# Shaping a nanobody against a methyltransferase

A loop methionine stands out on this target, a class I SAM-dependent methyltransferase from Actinomycetes: the starting nanobody gathers its framework and all three complementarity-determining regions (CDRs) around it.

Target sequence: MGDHRSVEDLHAPPALNHPPASFELIMLFAVLTCVPSDTAQRELTAELHRLLAPGGVLYVSDLMLQTDDHHKDRYHRSPAGTPYGVFTTTDGAVCRHHDREHLRGLLADFDLTAERRLEVPTMNGSRATAVQLLAHRR

Starting nanobody: QVKLEESGGGLVQAGGSLRLSCAASGRTDSPFEMGWFRQTPGKERELVAAINVIDGDTHYADSVKGRFTISRDNAKSTVYLQMNSLKPEDTAVYYCAAQTLLGFSDYWGPGTQVTVSS

A model of the two together, with the target as the first chain:
């Protein structure tokens, strides 16, 4: 069965130790949330582009920016100069939620062939906004 | 498919503590939210606590606020429920549950008995 993977060393995502064009499919499930820096995200996507075979698929599934007051409060507590959507969790992790334009810009070197926006029910009866993207390496 | 494995249940006296663990495994459906439900015979399962394992957001039932803490260790794909100041009315089978971003399927563990004696 295919593997679901987040990229290891999210705060320092060095080149994964694999040759170019090693993969036909790479899955980013909740990885971008854990890589809050614009620079680190660009380095990650450049590395993913190198690792995918031509025509290979990048599959992204992650949370988007949420619009409720609780999440807006989380985003506003970020230090000045950080991108909107960055926040620190109570257990000390630094996370980021993204809007659609950011994600499209991040994947500009890919052919984005599908996008699905989801409203996912939460266990307490609320909803979370998520996205699923398919992008092909040219 | 997500598989959930629970541990940490047992018998404890009122005022005591227990820590439940739930490890998630699976190749295709990573959870976005995990939580604990509990059930006494003849009643529906009720939510006890939930955590968004992606962004750390938590929720607690009113009956356990201040006494129970849900936490995550994403490196181990595990969530924990620390249960302090336990009361006889906390006696129940506790079920770990998970939801994913991919399929919206509910996944459940087999349940673990927690019994709080007077």

Numbering runs sequentially along each chain, with no antibody scheme, making that methionine Met123. All structures and effects here are computed, and none has been confirmed by experiment. Every mutation is in the nanobody.

## 1. Lysine in place of Gln99

Gln99, in CDR3, rests against target Met123. With lysine there, the modelled interaction gets stronger, and the mutation is kept. Lys99 lies along target Val120 and Pro121 and hydrogen-bonds to the Pro121 backbone, probably helped by its longer reach.

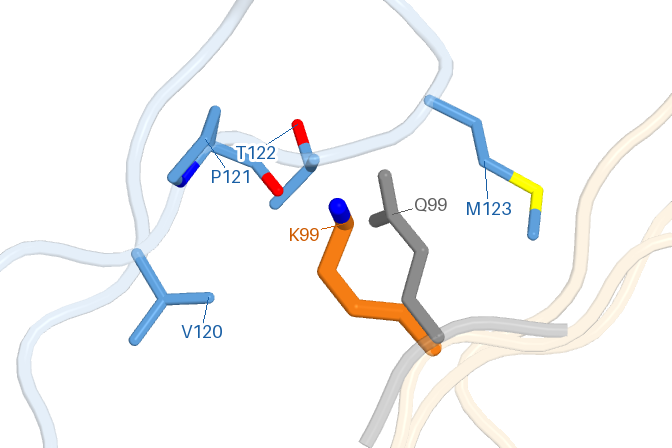
Lysine (orange) in place of Gln99 (gray), with target residues Val120 to Met123 (blue). Dashes in these pictures mark polar contacts in a single prediction; the text goes by what most predictions agree on, which may be fewer bonds.

## 2. Tyrosine in place of Glu33

In CDR1, Glu33 touches target Thr122 and Met123 and hydrogen-bonds to the Met123 backbone. Tyrosine makes the modelled interaction much weaker and is discarded. The variant cannot be placed reliably, but a bulky ring plausibly fails to reproduce the carboxylate's bond.

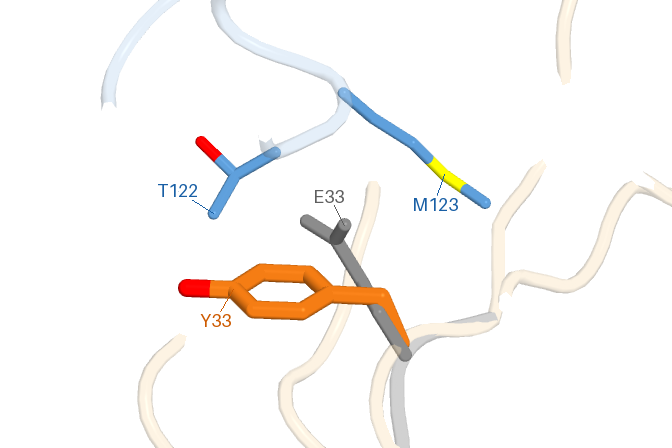
Tyrosine in place of Glu33, overlaid on the earlier pose beside target Thr122 and Met123.

## 3. Phenylalanine in place of Asp55

Asp55, in CDR2, forms a salt bridge and a backbone hydrogen bond with target Arg74, touches Phe87 and hydrogen-bonds to His97. The modelled interaction weakens sharply with phenylalanine, so aspartate stays. The ring meets target Leu63, Phe87, Thr89, Cys95 and His97, but this wider contact apparently cannot repay the lost polar bonds.

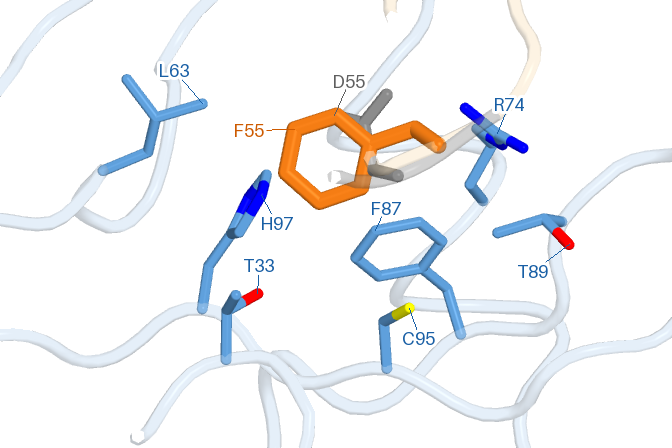
Phenylalanine in place of Asp55, among target Arg74, Phe87 and His97.

## 4. Tryptophan in place of both Glu33 and Lys99

Glu33 and Lys99 bond to the target backbone at Met123 and Pro121, respectively. The double mutation gives a far weaker modelled interaction and is dropped. No dependable pose emerges; two large rings probably crowd this stretch while removing both bonds.

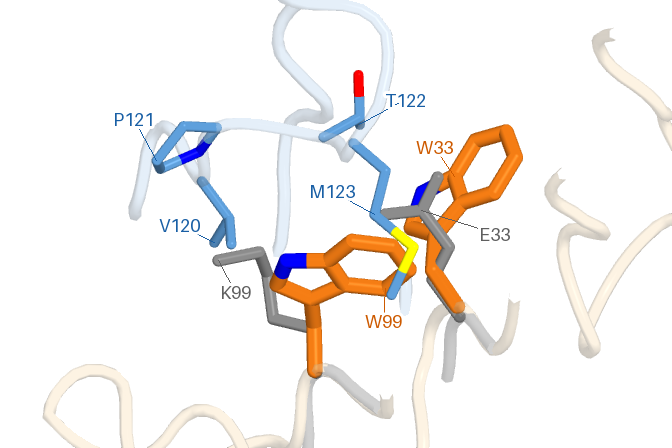
Tryptophans in place of Glu33 and Lys99, overlaid on the earlier pose beside target Val120 to Met123.

## 5. Aspartate in place of Thr28, glycine in place of Asp55, isoleucine in place of Leu102

Thr28 (CDR1) grazes target His4, Met27 and Phe29, Asp55 engages Arg74, Phe87 and His97, and Leu102 (CDR3) lies against Phe29 and Tyr59. The modelled interaction gets weaker, and none of the three is kept. Asp28 remains peripheral and Ile102 preserves leucine's contacts, while Gly55 retains only the backbone bond to target Arg74. Losing the acid at 55 is the likeliest cost.

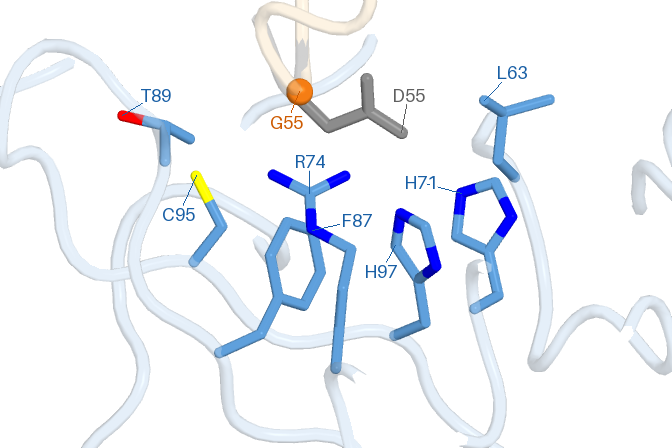
Glycine in place of Asp55, near target Arg74, Phe87 and His97.

## 6. Methionine in place of Asn52, glutamate in place of Asp55, aspartate in place of Gly103

Asn52 (CDR2) brushes target Leu63, Asp55 pairs with Arg74, and Gly103 (CDR3) has no lasting partner. Together the mutations strengthen the modelled interaction, giving a new best design so far. Glu55 holds target Phe87 and His97 without the Arg74 salt bridge, while Met52 and Asp103 add little direct contact. The contacts do not clearly explain the gain.

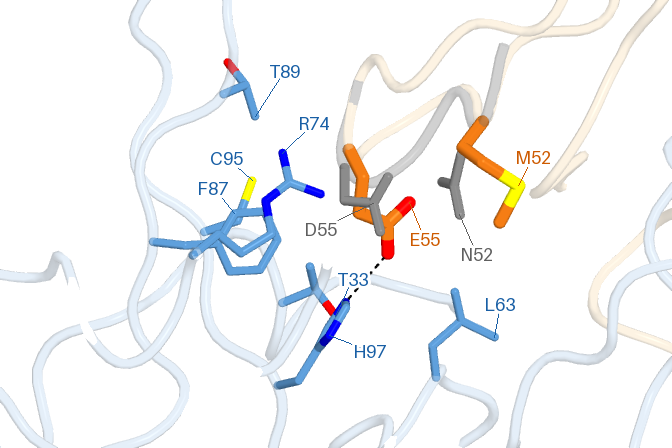
Glutamate in place of Asp55 and methionine in place of Asn52, with target Leu63, Arg74, Phe87 and His97.

## 7. Isoleucine in place of Pro31, tyrosine in place of Gly56

Pro31 (CDR1) makes no consistent contact, and Gly56 (CDR2) just reaches target Thr90. The modelled interaction gets stronger, and both mutations carry forward. Tyr56 now leans on target Asp91, whereas Ile31 finds no partner. The added surface may help, though removing proline could also alter CDR1's shape.

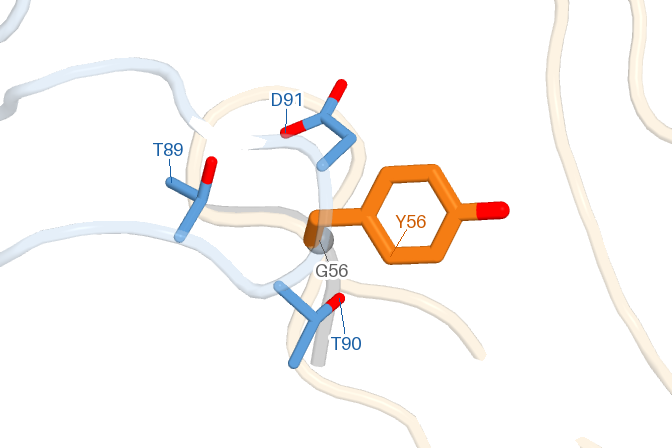
Tyrosine in place of Gly56, beside target Thr89, Thr90 and Asp91.

## 8. Arginine in place of Leu102

Leu102 touches target Phe29 and bonds through its backbone to Gln132. Arginine leaves the modelled interaction about the same, so leucine remains. Arg102 still meets Phe29, though the bond is lost. Its aliphatic stem may stand in for leucine.

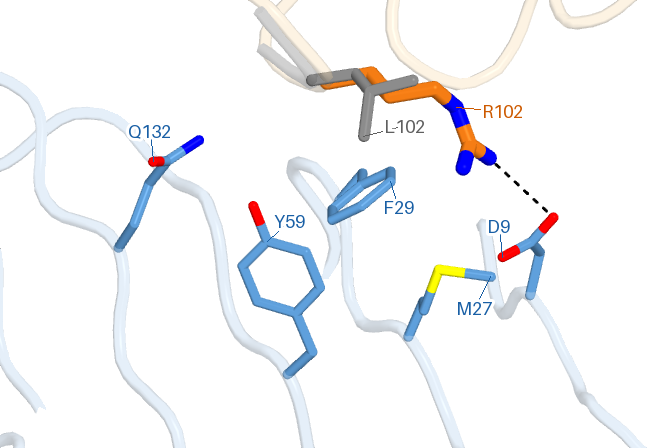
Arginine in place of Leu102, near target Phe29, Tyr59 and Gln132.

## 9. Glutamate in place of Arg27, leucine in place of Glu33

Arg27 (CDR1) skims target Met27 and Phe29, while Glu33 bonds to the Met123 backbone. A much weaker modelled interaction rules this pair out. There is no trustworthy pose, but leucine's side chain cannot hydrogen-bond, which, given step 2, points to position 33.

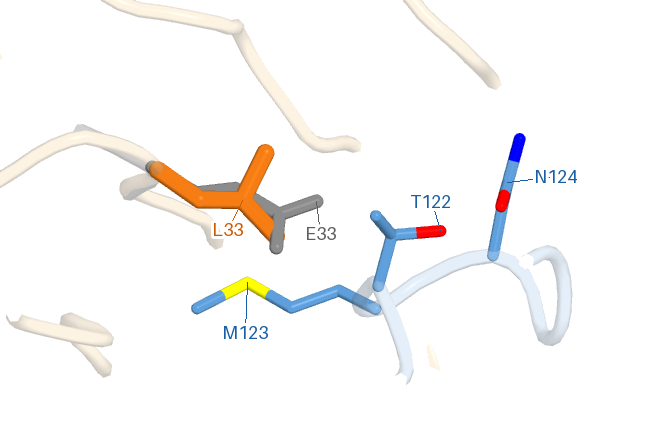
Leucine in place of Glu33, overlaid on the earlier pose beside target Thr122, Met123 and Asn124.

## 10. Glutamate in place of Tyr56

Tyr56 sits against target Asp91. With glutamate, the modelled interaction is essentially unchanged, and tyrosine is retained. Glu56 hydrogen-bonds to the side chain and backbone of target Thr90, but repulsion from nearby Asp91 may cancel that benefit.

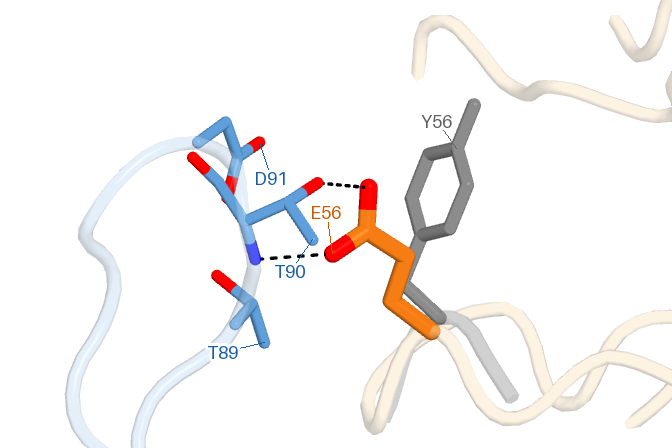
Glutamate in place of Tyr56, beside target Thr89, Thr90 and Asp91.

## 11. Lysine in place of Arg27, phenylalanine in place of Tyr56, isoleucine in place of Leu101

Arg27 is peripheral, and Tyr56 meets target Asp91. Leu101 (CDR3) nestles among target Phe29, Ala30, Ser61 and Asp62, its backbone bonding to Ser61 and Gln132. The modelled interaction weakens, and the set is dropped. Lys27 loses touch, Phe56 spans target Thr89 to Asp91, and Ile101 gains Leu63 but gives up Ala30 and the Gln132 bond. Branching close to the backbone may fit poorly at 101, although that change is not isolated.

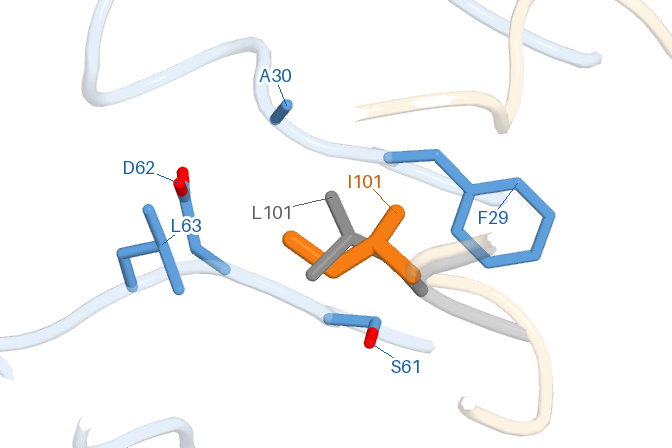
Isoleucine in place of Leu101, among target Phe29, Ala30 and Ser61 to Leu63.

## 12. Valine in place of Asp29, valine in place of Ile54, histidine in place of Tyr56

Asp29 (CDR1) hydrogen-bonds to target Ser6, Ile54 (CDR2) touches Ala30, and Tyr56 touches Asp91. These mutations weaken the modelled interaction, so the best design so far stands. Val54 shifts to target Thr33, Cys34 and Cys95, and His56 bonds to Asp91. However, the Ser6 bond disappears, as does the salt bridge from nanobody Arg72 to Asp91, and these losses may outweigh the gains.

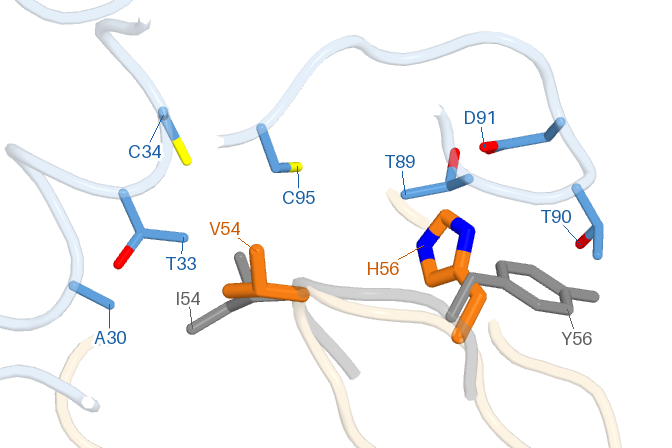
Valine in place of Ile54 and histidine in place of Tyr56, with target Ala30, Thr33, Cys34, Asp91 and Cys95.

## 13. Methionine in place of Glu33, threonine in place of Glu55, arginine in place of Tyr56

Glu33 bonds to target Met123, Glu55 bonds to Arg74 and His97, and Tyr56 rests on Asp91. The modelled interaction becomes far weaker, and all three mutations are rejected. The variant's placement is uncertain, but removing two hydrogen-bonding acids is a plausible cause.

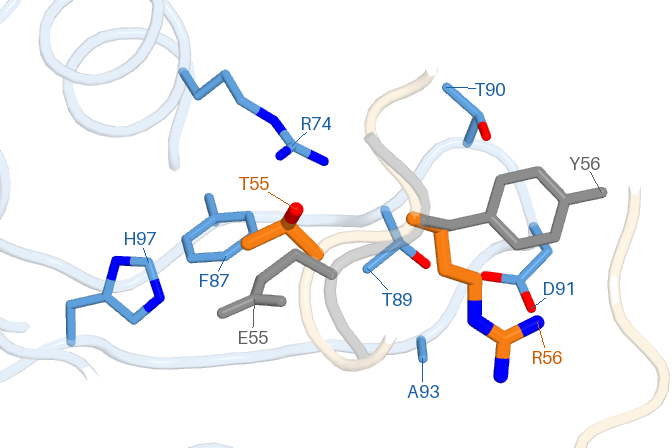
Threonine in place of Glu55 and arginine in place of Tyr56, overlaid on the earlier pose near target Arg74, Asp91 and His97.

## 14. Glutamine in place of both Arg27 and Glu55, histidine in place of Leu101

Arg27 lies at the rim, Glu55 contacts target Arg74, Phe87 and His97, and Leu101 sits by Phe29, Ala30, Ser61 and Asp62. The result is a weaker modelled interaction, and nothing carries forward. Gln27 has no stable partner, and Gln55 keeps glutamate's hydrogen bonds without its charge. His101 bonds to target Ser61 but leaves Ala30, and several CDR3 contacts with Gln132 vanish. Either the missing charge or the disturbed CDR3 could be responsible.

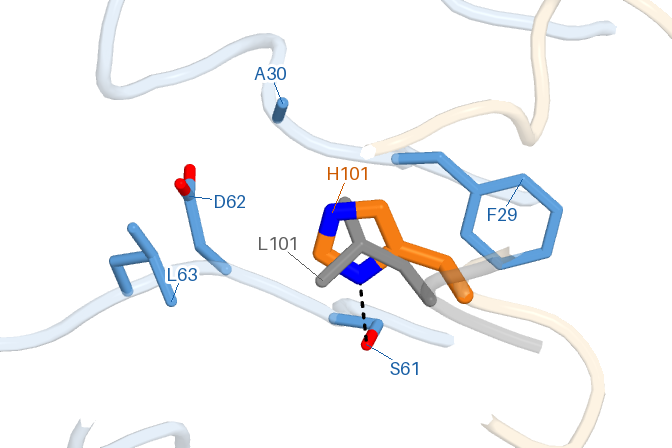
Histidine in place of Leu101, among target Phe29, Ala30 and Ser61 to Leu63.

## 15. Histidine in place of Phe32, leucine in place of Ile54, glutamine in place of Phe104

Phe32 (CDR1) touches target Leu63, Ile54 touches Ala30, and Phe104 (CDR3) covers Leu118, Val120, Ala130 and Gln132. The modelled interaction gets much weaker, and the variant is set aside. Leu54 keeps its contact, but His32 and Gln104 scarcely reach the target, and nanobody Leu101 loses several contacts. Swapping two phenyl rings for polar groups probably leaves hydrophobic surface uncovered.

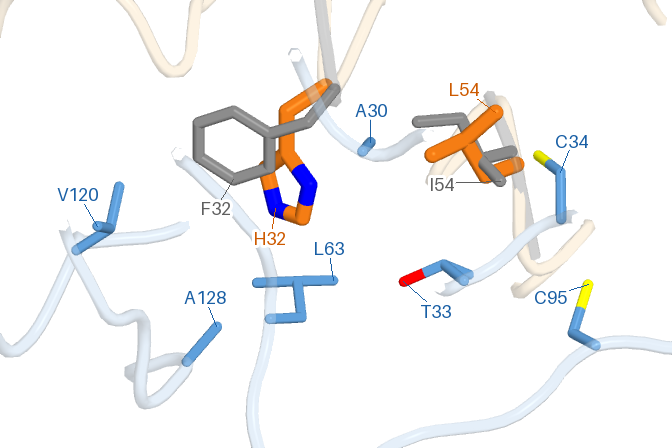
Leucine in place of Ile54 and histidine in place of Phe32, with target Ala30, Leu63 and Val120.

## What this target wants

The best design overall comes from step 7, with a modelled interaction far stronger than at the start. It carries Ile31, Met52, Glu55, Tyr56, Lys99 and Asp103.

Final nanobody: QVKLEESGGGLVQAGGSLRLSCAASGRTDSIFEMGWFRQTPGKERELVAAIMVIEYDTHYADSVKGRFTISRDNAKSTVYLQMNSLKPEDTAVYYCAAKTLLDFSDYWGPGTQVTVSS

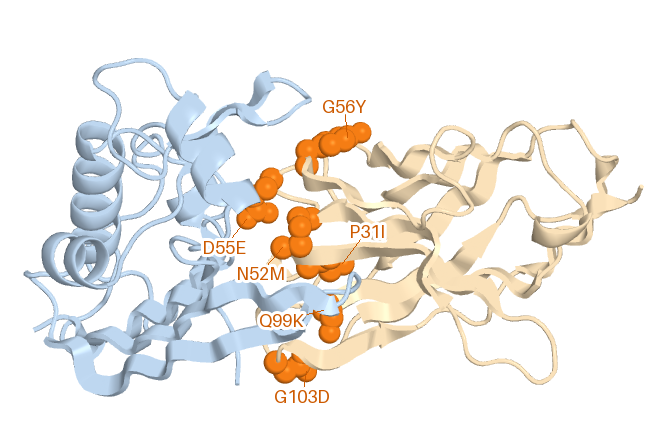
The final complex, with the target pale blue, the nanobody pale orange and the mutated side chains as orange spheres.

Around target Met123, the predictions favor hydrophobic cover from nanobody Phe37, Leu47 and Ala50, with Glu33 and Lys99 hydrogen-bonding to the target backbone. Beside target Arg74 and His97, they favor an acid at nanobody position 55. Nanobody Asp57 and Arg72 add salt bridges to target Arg74 and Asp91, respectively.

The predictions also favor keeping the nanobody's hydrophobic Phe32, Leu101 and Phe104, although that evidence comes from combined mutations. Positions 56 and 102 look more tolerant, accepting glutamate and arginine, respectively. The changes to avoid, on these predictions, are aromatic or hydrophobic residues at 33, loss of the acid at 55, and polar replacements for the pair of phenylalanines at 32 and 104.